Student: Our target is mRNA interferase RelE/StbE from Bacillota, and the binder is a nanobody. Which surface of the target does the binder cover? Here are the sequences we start from.
Target: MKKTHKIIIEKKAAKFLASQPPEQQKRLARAISQLPEGNVIPLKGYKSLYRLRVGDYRIIFTIKENELLILVLSIGNRGDVYKKL
Starting binder: QVQLQESGGGLVQAGGSLRLSCAVSGINFSRYFFYWYRQAPGKQRELVAIIEPGGSEIYADSAKGRFTISRDNTKNTVYLQMDNLKPEDTAVYYCNAVDDSDSYWGQGTQVTVSS

Predicted starting complex, target first:
């Protein structure tokens, strides 16, 4: 039973994505489009937050299963992505 | 030579709808990611939506539930259906094609939403 989640990228994450070189924009967008699949772990200490790893990038997202919705909250490099949690 | 030509902009009342088109030539259309961006006067350009080669869609929060991106690989055209338009949607809308290190931009089409 596999359902396709609608993917929403929040303003800060979208701004980060748009600031990256084109090659990395494609790589990040592809990885995001495949959520919740990929190199994903739950974040300890946070309810309903997950991390997707894409090379040196980290993508923070949440899943709203009742709405079949994935919200991409933050994108950043390795340690930097956590600075605003 | 790569060309991205946006069309379909114009003046519309709040609550109305517009469909933007981006006609593309000079690339292997089916391989490219397509983005819609917009830029209002005095503001930074912002992402609106992304559509991938396989048809998967990603939306900015501001577009959620109101805008729909689509692509037609037989017509080499990307669309942005904009419903329930608001004055804050007023901007120049740009189509952007991305594959690997390639990034191509259209010239933009003006959308003006009056109250």
């Amino acid at each position: 039973m596999k359902k396709t989640h609608k993917i929403i990228i929040e303003k800060k994450a979208a701004k980060f994505l748009a600031s990256q070189p084109p090659e990395q924009q494609k790589r990040l967008a592809r990885a995001i489009s495949q959520l919740p699949e990929g190199n994903v772990i739950p974040l300890k200490g946070y309810k309903s937050l997950y991390r997707l790893r894409v090379g040196d990038y980290r993508i923070i997202f949440t899943i709203k299963e009742n709405e079949l919705l994935i919200l991409v909250l933050s994108i950043g490099n390795r340690g930097d992505v956590y600075k605003k949690l | 030579q790569v060309q991205l030509q946006e069309s379909g902009g114009g003046l519309v009342q709040a609550g109305g709808s517009l469909r933007l088109s981006c006609a593309v030539s000079g690339i292997n259309f089916s391989r490219y990611f397509f983005y819609w961006y917009r830029q209002a006067p005095g503001k930074q350009r912002e992402l609106v939506a992304i559509i991938e080669p396989g048809g998967s869609e990603i939306y900015a929060d501001s577009a959620k539930g109101r805008f729909t991106i689509s692509r037609d690989n037989t017509k080499n055209t990307v669309y942005l259906q904009m419903d329930n338009l608001k004055p804050e949607d007023t901007a120049v809308y740009y189509c952007n094609a991305v594959d690997d290190s390639d990034s191509y931009w259209g010239q933009g089409t003006q959308v003006t939403v009056s109250s």

Tutor: It covers a patch built mostly from helices and one strand. The target's helices offer small or greasy residues (Ala14, Leu17, Ala18, Ala29, Ile32) interspersed with charged and polar ones (Lys15, Glu23, Gln25, Lys26, Arg30, Ser33), with Pro22 near one end. Beside them runs the strand Ile7, Ile8, Ile9. The binder lays CDR2 along that strand and over Ala29, CDR1 near Lys26 and Arg30, and CDR3 around Pro22, Glu23 and Lys26. Its framework touches Ala14, Lys15 and Ala18. Binder residues are numbered straight along the chain, not by an antibody scheme.

Student: How far can we trust the outcomes?

Tutor: The structures are predicted, and every effect on binding is a computed call, based on how a structure prediction model scored the interface; nothing here is measured. We compare each trial with the parent, meaning the best design so far.

Student: Trial 1 is Tyr59Val, in CDR2. Would you expect it to loosen this binder's hold on the target?

Tutor: Yes, the predicted hold loosens by a large margin, and the parent stays. Tyr59 pairs backbone to backbone with the target's Ile7 and Ile9. The model can't place the Val59 variant reliably, so there are no new contacts to compare. Any residue can in principle make backbone bonds, so the known contacts don't explain the size of the drop.

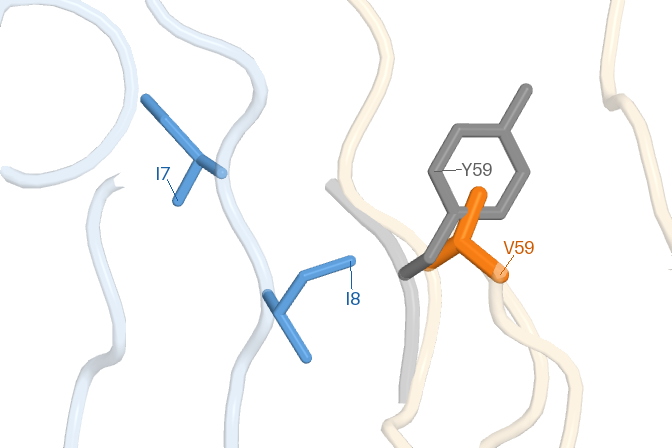
Tyr59Val laid onto the earlier design's pose, near target Ile7 and Ile8, with the old side chain gray, the new one orange and the target's residues blue. In every panel, a dashed line is a polar contact in that particular model; the text counts only contacts that most of the models share.

Student: Trial 2 pairs Tyr35Gln, in CDR1, with Tyr59Ile. Following these swaps, how does the binder compare with the parent in its binding to the target?

Tutor: It is predicted to bind far worse, so the parent stays. Tyr35 only grazes the target's Gln25, Lys26 and Ala29, while Tyr59 makes the strand pairing we just met. The double variant has no dependable pose either. Gln35 gives up an aromatic ring, which may cost something, but the two swaps came together and the blame can't be divided.

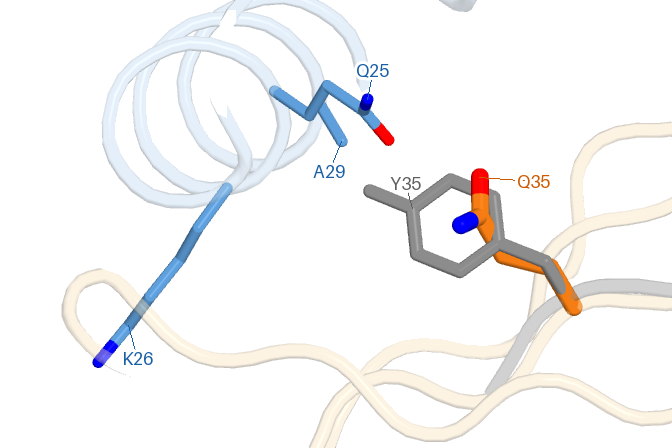
Tyr35Gln laid onto the earlier design's pose, with target Gln25, Lys26 and Ala29.

Student: Trial 3 is Ile50Glu, in CDR2. Any binding benefit from it?

Tutor: None; it's a large predicted liability, and the parent is kept. Ile50 rests against the target's Ala29, a greasy contact. The prediction for Glu50 is too uncertain to read contacts from. A likely reason is that a negative charge is poorly suited to a spot where nonpolar side chains meet.

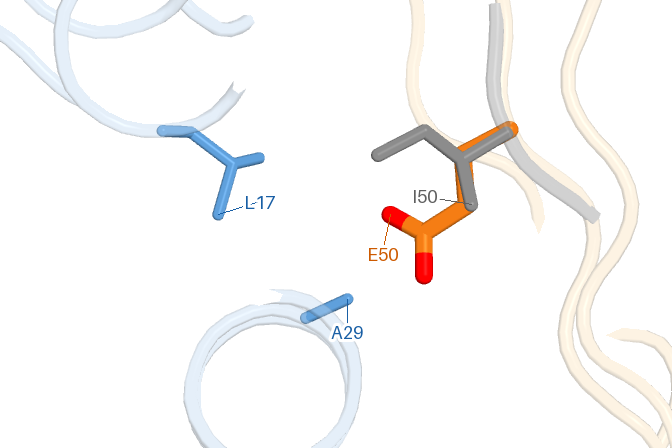
Ile50Glu laid onto the earlier design's pose, with target Leu17 and Ala29.

Student: Trial 4 is Val98Leu, in CDR3. Could it weaken the interaction with the target?

Tutor: Unlikely; it is predicted to strengthen it, and the Leu98 design becomes the new parent. Val98 touches only the target's Pro22. Leu98 keeps that contact and adds Gln25 and Lys26. Leucine is one carbon larger than valine, and that extra reach probably helps it cover more of the helix.

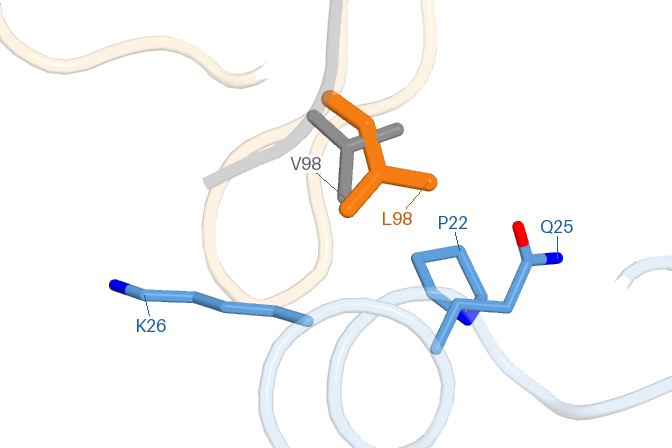
Val98Leu beside target Pro22, Gln25 and Lys26.

Student: Trial 5 goes back to that position with Leu98Met. Does the variant still hold onto the target as well as before?

Tutor: No, it is predicted to hold on less well, so Leu98 stays in the parent. Met98 still meets the target's Pro22 and Gln25 but loses Lys26. Farther off, the binder's Lys64 loses a salt bridge with the target's Glu67. Methionine is greasy too, but more flexible, and holding it still may carry a cost.

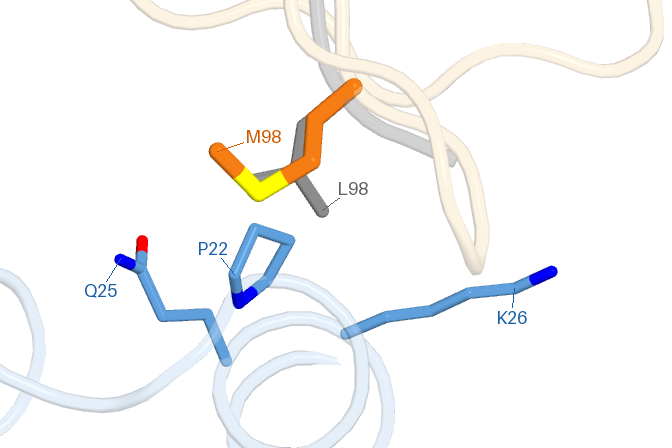
Leu98Met beside target Pro22, Gln25 and Lys26.

Student: Trial 6 is Leu98Ile. Would you expect that to loosen the hold?

Tutor: No, the predicted hold is about unchanged, and the parent stays as it was. Ile98 loses the same two contacts as Met98: its own with Lys26, and Lys64's with Glu67. This time, though, the binder's Tyr35 gains a hydrogen bond to the backbone of the target's Gln25. That gain may offset the losses.

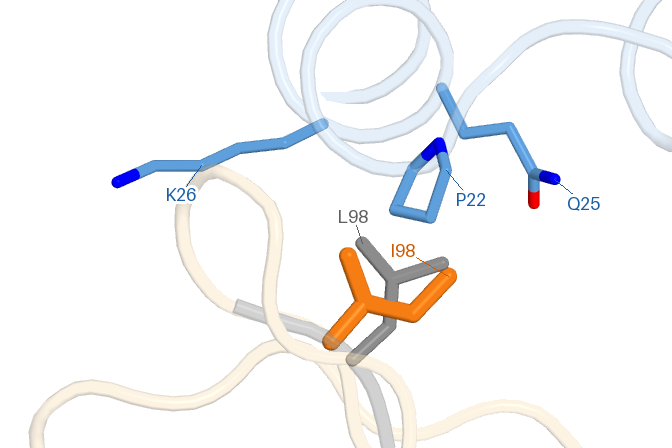
Leu98Ile beside target Pro22, Gln25 and Lys26.

Student: Trial 7 combines Ile58Leu, in CDR2, with Ser101Leu, in CDR3. How does this binder compare with the parent?

Tutor: It is predicted to bind far worse, and the parent stands. Ile58 is the binder's broadest greasy contact, touching the target's Ile7, Ile9, Ala29, Ile32 and Ser33. Ser101 only brushes Pro22 and Glu23. With no trustworthy pose for the pair, we can't say which swap does the damage. Leucine matches isoleucine in size but not in shape, which could matter in so crowded a spot.

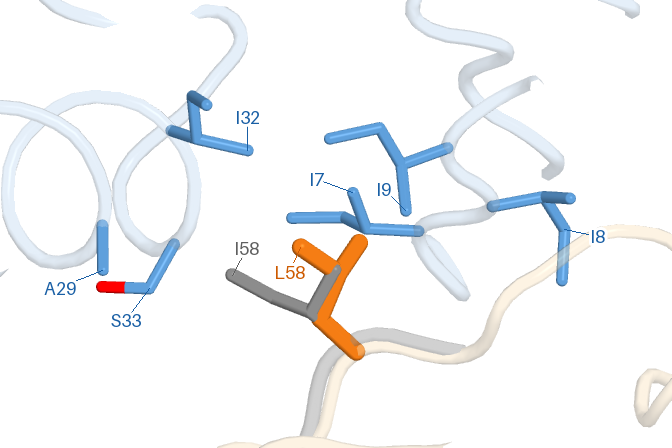
Ile58Leu laid onto the earlier design's pose, with target Ile7, Ile8, Ile9, Ala29, Ile32 and Ser33.

Student: Trial 8 is Ser103Lys, also in CDR3. Any binding benefit there?

Tutor: None; the prediction is a large loss, and the parent is unchanged. Ser103 is small and lies lightly against the target's Pro22. The model finds no settled arrangement for Lys103. A long, charged side chain is probably hard to fit beside that nonpolar proline.

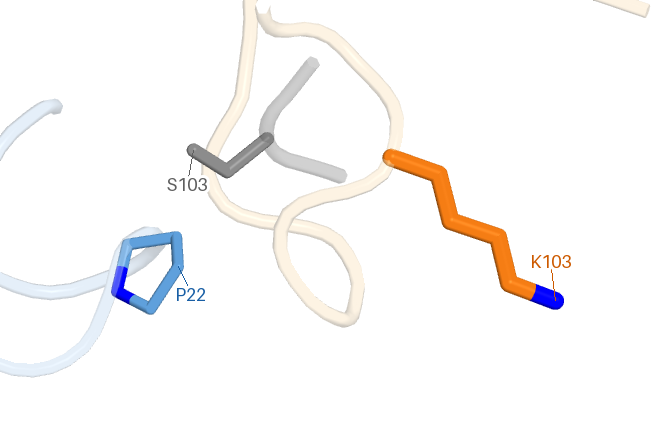
Ser103Lys laid onto the earlier design's pose, with target Pro22.

Student: Trial 9 is Phe33Asp, in CDR1. Could that weaken the interaction?

Tutor: Unlikely; it is predicted to strengthen it, and Asp33 joins Leu98 in the new parent. Phe33 lies over the target's Lys26, Ala29 and Arg30. Asp33 gives up that broad contact for a salt bridge with Arg30. The binder's Glu52 also moves into contact with Arg30 and bonds to its backbone, while Ile58 loses its touch on Ser33. A negative charge facing a positively charged stretch of helix is the likely advantage.

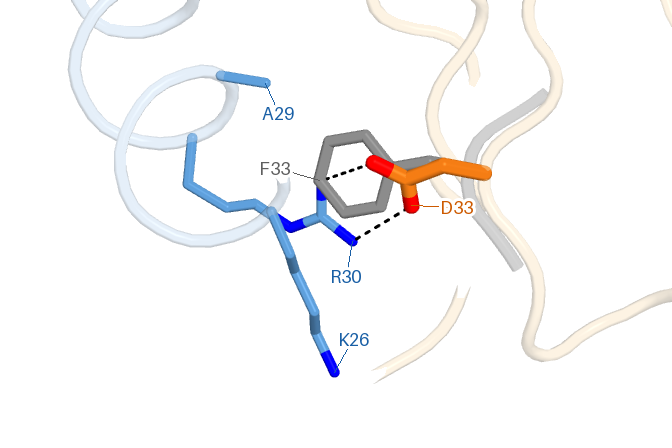
Phe33Asp beside target Lys26, Ala29 and Arg30.

Student: Trial 10 makes two swaps, Asp33Leu and Tyr59Leu. Does the variant hold on as well as before?

Tutor: Yes, about as well by the prediction, so the parent is retained. Leu33 loses the salt bridge with the target's Arg30 and only skims Gln25, Lys26 and Ala29. Glu52 loses its contacts with Arg30 too, and Tyr37 no longer touches Ala18. On the other side, Leu59 keeps the backbone pairing with Ile7 and Ile9 and adds contact with Ile8, while Arg31 and Tyr35 gain hydrogen bonds to Lys26 and Gln25. Gains and losses seem to balance, though we can't tell what either swap does alone.

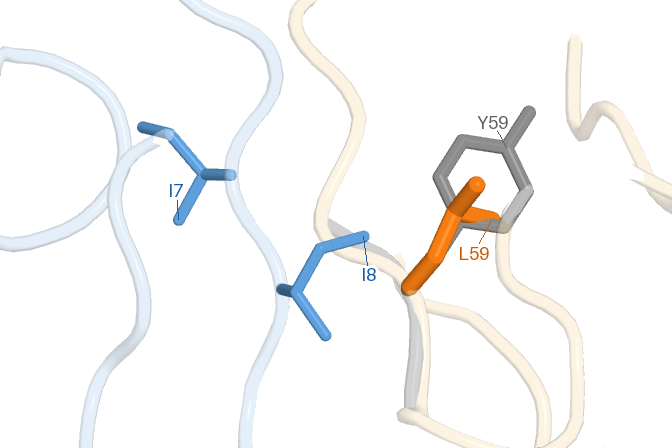
Tyr59Leu beside target Ile7 and Ile8.

Student: Trial 11 is Gly54Asp, in the CDR2 loop. Would you expect it to loosen the hold?

Tutor: Yes, by a large predicted margin, and the parent stays. Gly54 has no steady contact with the target, and the model gives no firm pose for Asp54, so contacts don't explain the result. One possibility is that the loop relies on glycine, which can take backbone shapes other residues resist.

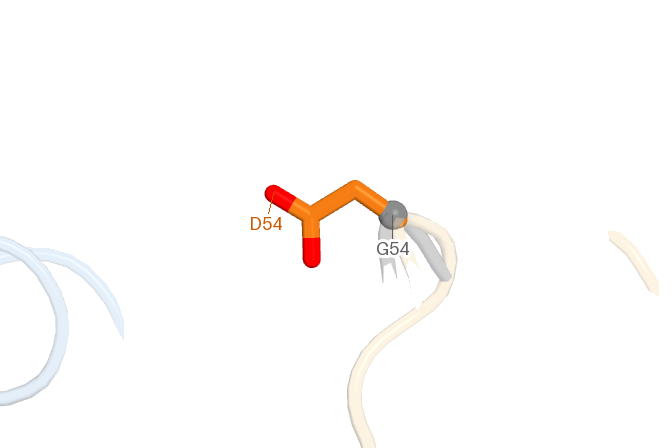
Gly54Asp laid onto the earlier design's pose, with no target residue close enough to be drawn.

Student: Trial 12 is Asp102Asn, in CDR3. How does it compare with the parent?

Tutor: It is predicted to bind comparably, so the parent stays. Residue 102 grazes the target's Pro22 before and after. The neighboring Asp99 loses its salt bridge with Lys26, yet the prediction hardly moves. Perhaps that is because Asp100 can also pair with Lys26.

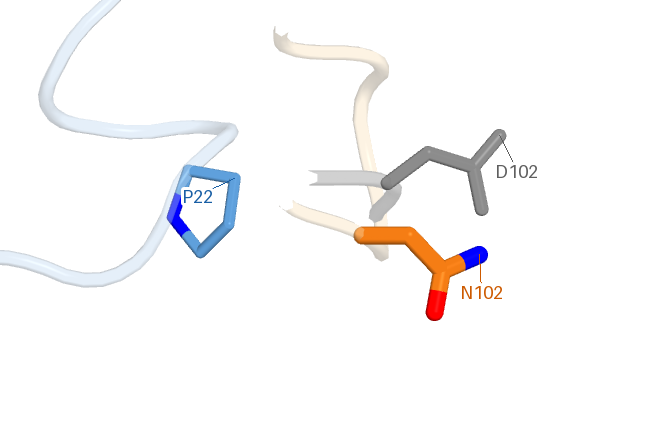
Asp102Asn beside target Pro22.

Student: Trial 13 is Arg31Asn, in CDR1. Any binding benefit?

Tutor: None; it's a predicted liability, and Arg31 remains in the parent. Neither Arg31 nor Asn31 makes a steady contact with the target. The one recorded change is again the lost salt bridge between the binder's Asp99 and the target's Lys26. Trial 12 lost that same bridge without a penalty, so it isn't a sufficient explanation, and the contacts leave this one open.

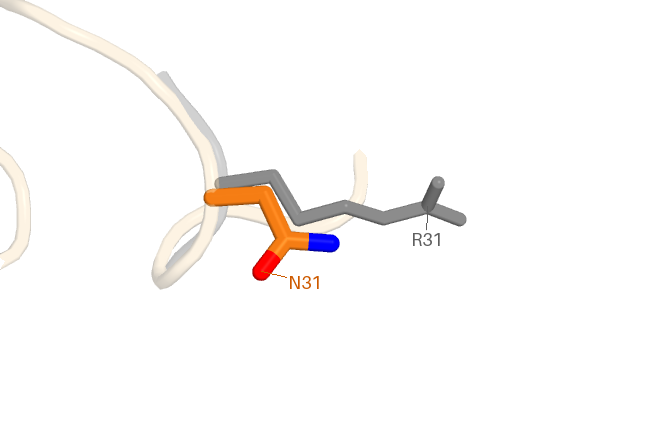
Arg31Asn, with no target residue close enough to be drawn.

Student: Trial 14 is Asp100Tyr, in CDR3. Could it weaken the interaction?

Tutor: Yes, it likely weakens it, and by a lot in the prediction; the parent stays. Asp100 does two jobs: it pairs backbone to backbone with the target's Glu23 and forms a salt bridge with Lys26. Tyr100 yields no pose we can rely on. Tyrosine has no negative charge to offer Lys26, and it is much bulkier, so either could be the cause.

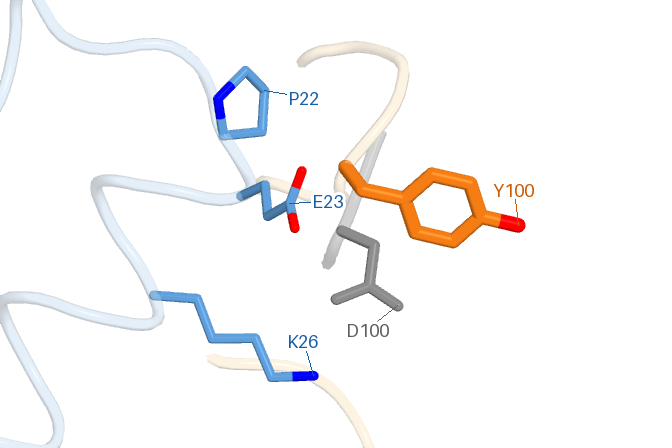
Asp100Tyr laid onto the earlier design's pose, with target Pro22, Glu23 and Lys26.

Student: Trial 15 is Tyr59Gly. Does this variant still hold on as well?

Tutor: No, it is predicted to hold on less well, so Tyr59 stays. Gly59 keeps the backbone pairing with the target's Ile7 and Ile9, but the binder's Lys64 loses its contact with Ile8. Backbone pairing alone evidently isn't enough for the prediction. Glycine's flexibility may make this stretch less steady.

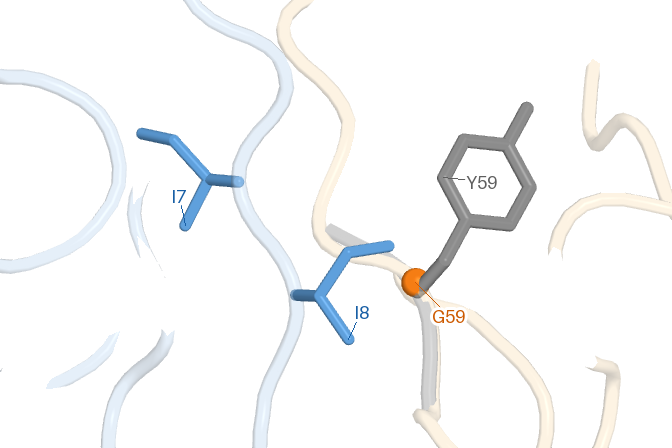
Tyr59Gly beside target Ile7 and Ile8.

Student: Trial 16 joins Glu52Leu, in CDR2, with Ser101Lys, in CDR3. Glu52 has a salt bridge to lose, so would you expect a looser hold?

Tutor: No, the predicted hold tightens, and both swaps enter the new parent. Glu52 has a salt bridge and other contacts with the target's Arg30, plus a hydrogen bond to Ser33. Leu52 trades the polar bonds for greasy contact with Ala29 and Arg30. Lys101 merely brushes Pro22, as Ser101 did. Asp33 may already meet Arg30's need for a negative partner, leaving room for a greasy neighbor. Still, the swaps were made together, so neither earns the credit alone.

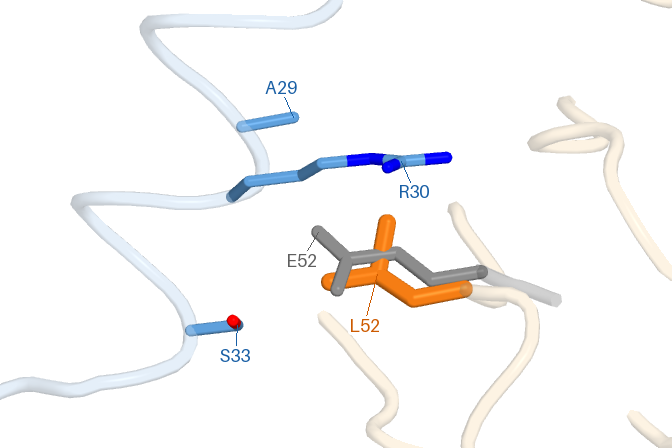
Glu52Leu beside target Ala29, Arg30 and Ser33.

Student: Trial 17 is Tyr35Leu, in CDR1. How does it compare with the parent?

Tutor: It is predicted to bind worse, so Tyr35 stays. Tyr35 touches the target's Gln25 and Ala29 only lightly, and Leu35 has no steady contact at all. Leucine is smaller and lacks both the ring and the hydroxyl, which probably accounts for the lost touch.

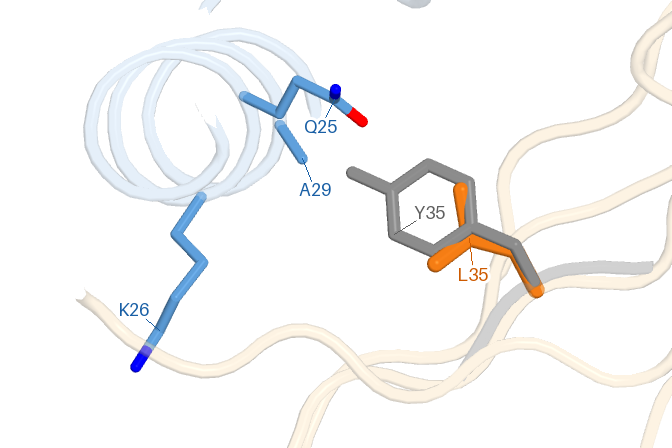
Tyr35Leu beside target Gln25, Lys26 and Ala29.

Student: So which design ends up best?

Tutor: The parent from trial 16, which carries Phe33Asp, Glu52Leu, Val98Leu and Ser101Lys. It is predicted to bind far better than the starting design, and its modelled interface is a confident one.
Final binder: QVQLQESGGGLVQAGGSLRLSCAVSGINFSRYDFYWYRQAPGKQRELVAIILPGGSEIYADSAKGRFTISRDNTKNTVYLQMDNLKPEDTAVYYCNALDDKDSYWGQGTQVTVSS

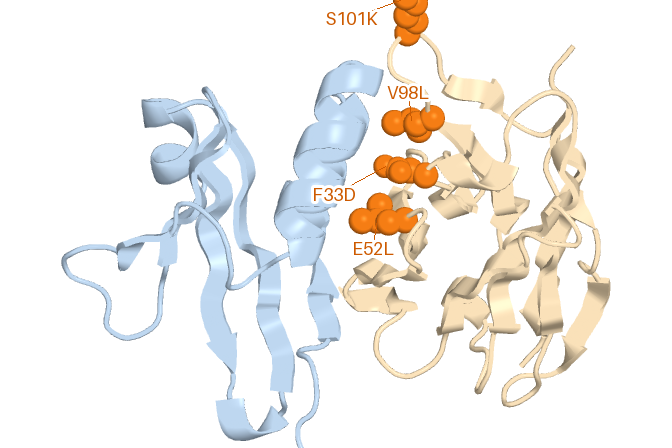
The whole final complex, with the target pale blue, the binder pale orange, and the side chains that differ from the start shown as orange spheres.

Student: What does this target want from a binder, then?

Tutor: The predictions favor matching each part of the surface with its own chemistry. Along the strand and Ala29, they favor greasy side chains in CDR2. Ile58 covers the most ground, and Ile50 does not tolerate a glutamate. Leu52 looks good over Ala29 and Arg30, though it was only tested together with Ser101Lys.

Near the target's basic residues, they favor negative charge: Asp33 for Arg30, and Asp100 for Lys26. Asp33 isn't strictly required, since leucine there came out even when Tyr59Leu was made alongside it. At position 98, a mid-sized greasy residue suits Pro22 and Gln25. Leucine is predicted to beat valine and methionine, with isoleucine about level with it.

Position 59 needs care. Its backbone pairs with Ile7 and Ile9, but valine and glycine are both predicted to hurt. Isoleucine failed and leucine broke even, each alongside another swap. Tyrosine is the safe choice, and Tyr35 is also worth keeping.

As for what to avoid, the predictions speak against a lysine at 103 beside Pro22 and an aspartate at 54 in the CDR2 loop. Gly54 and Arg31 teach a last lesson: a residue with no steady contact can still matter to the predicted binding, so don't assume it is free to change.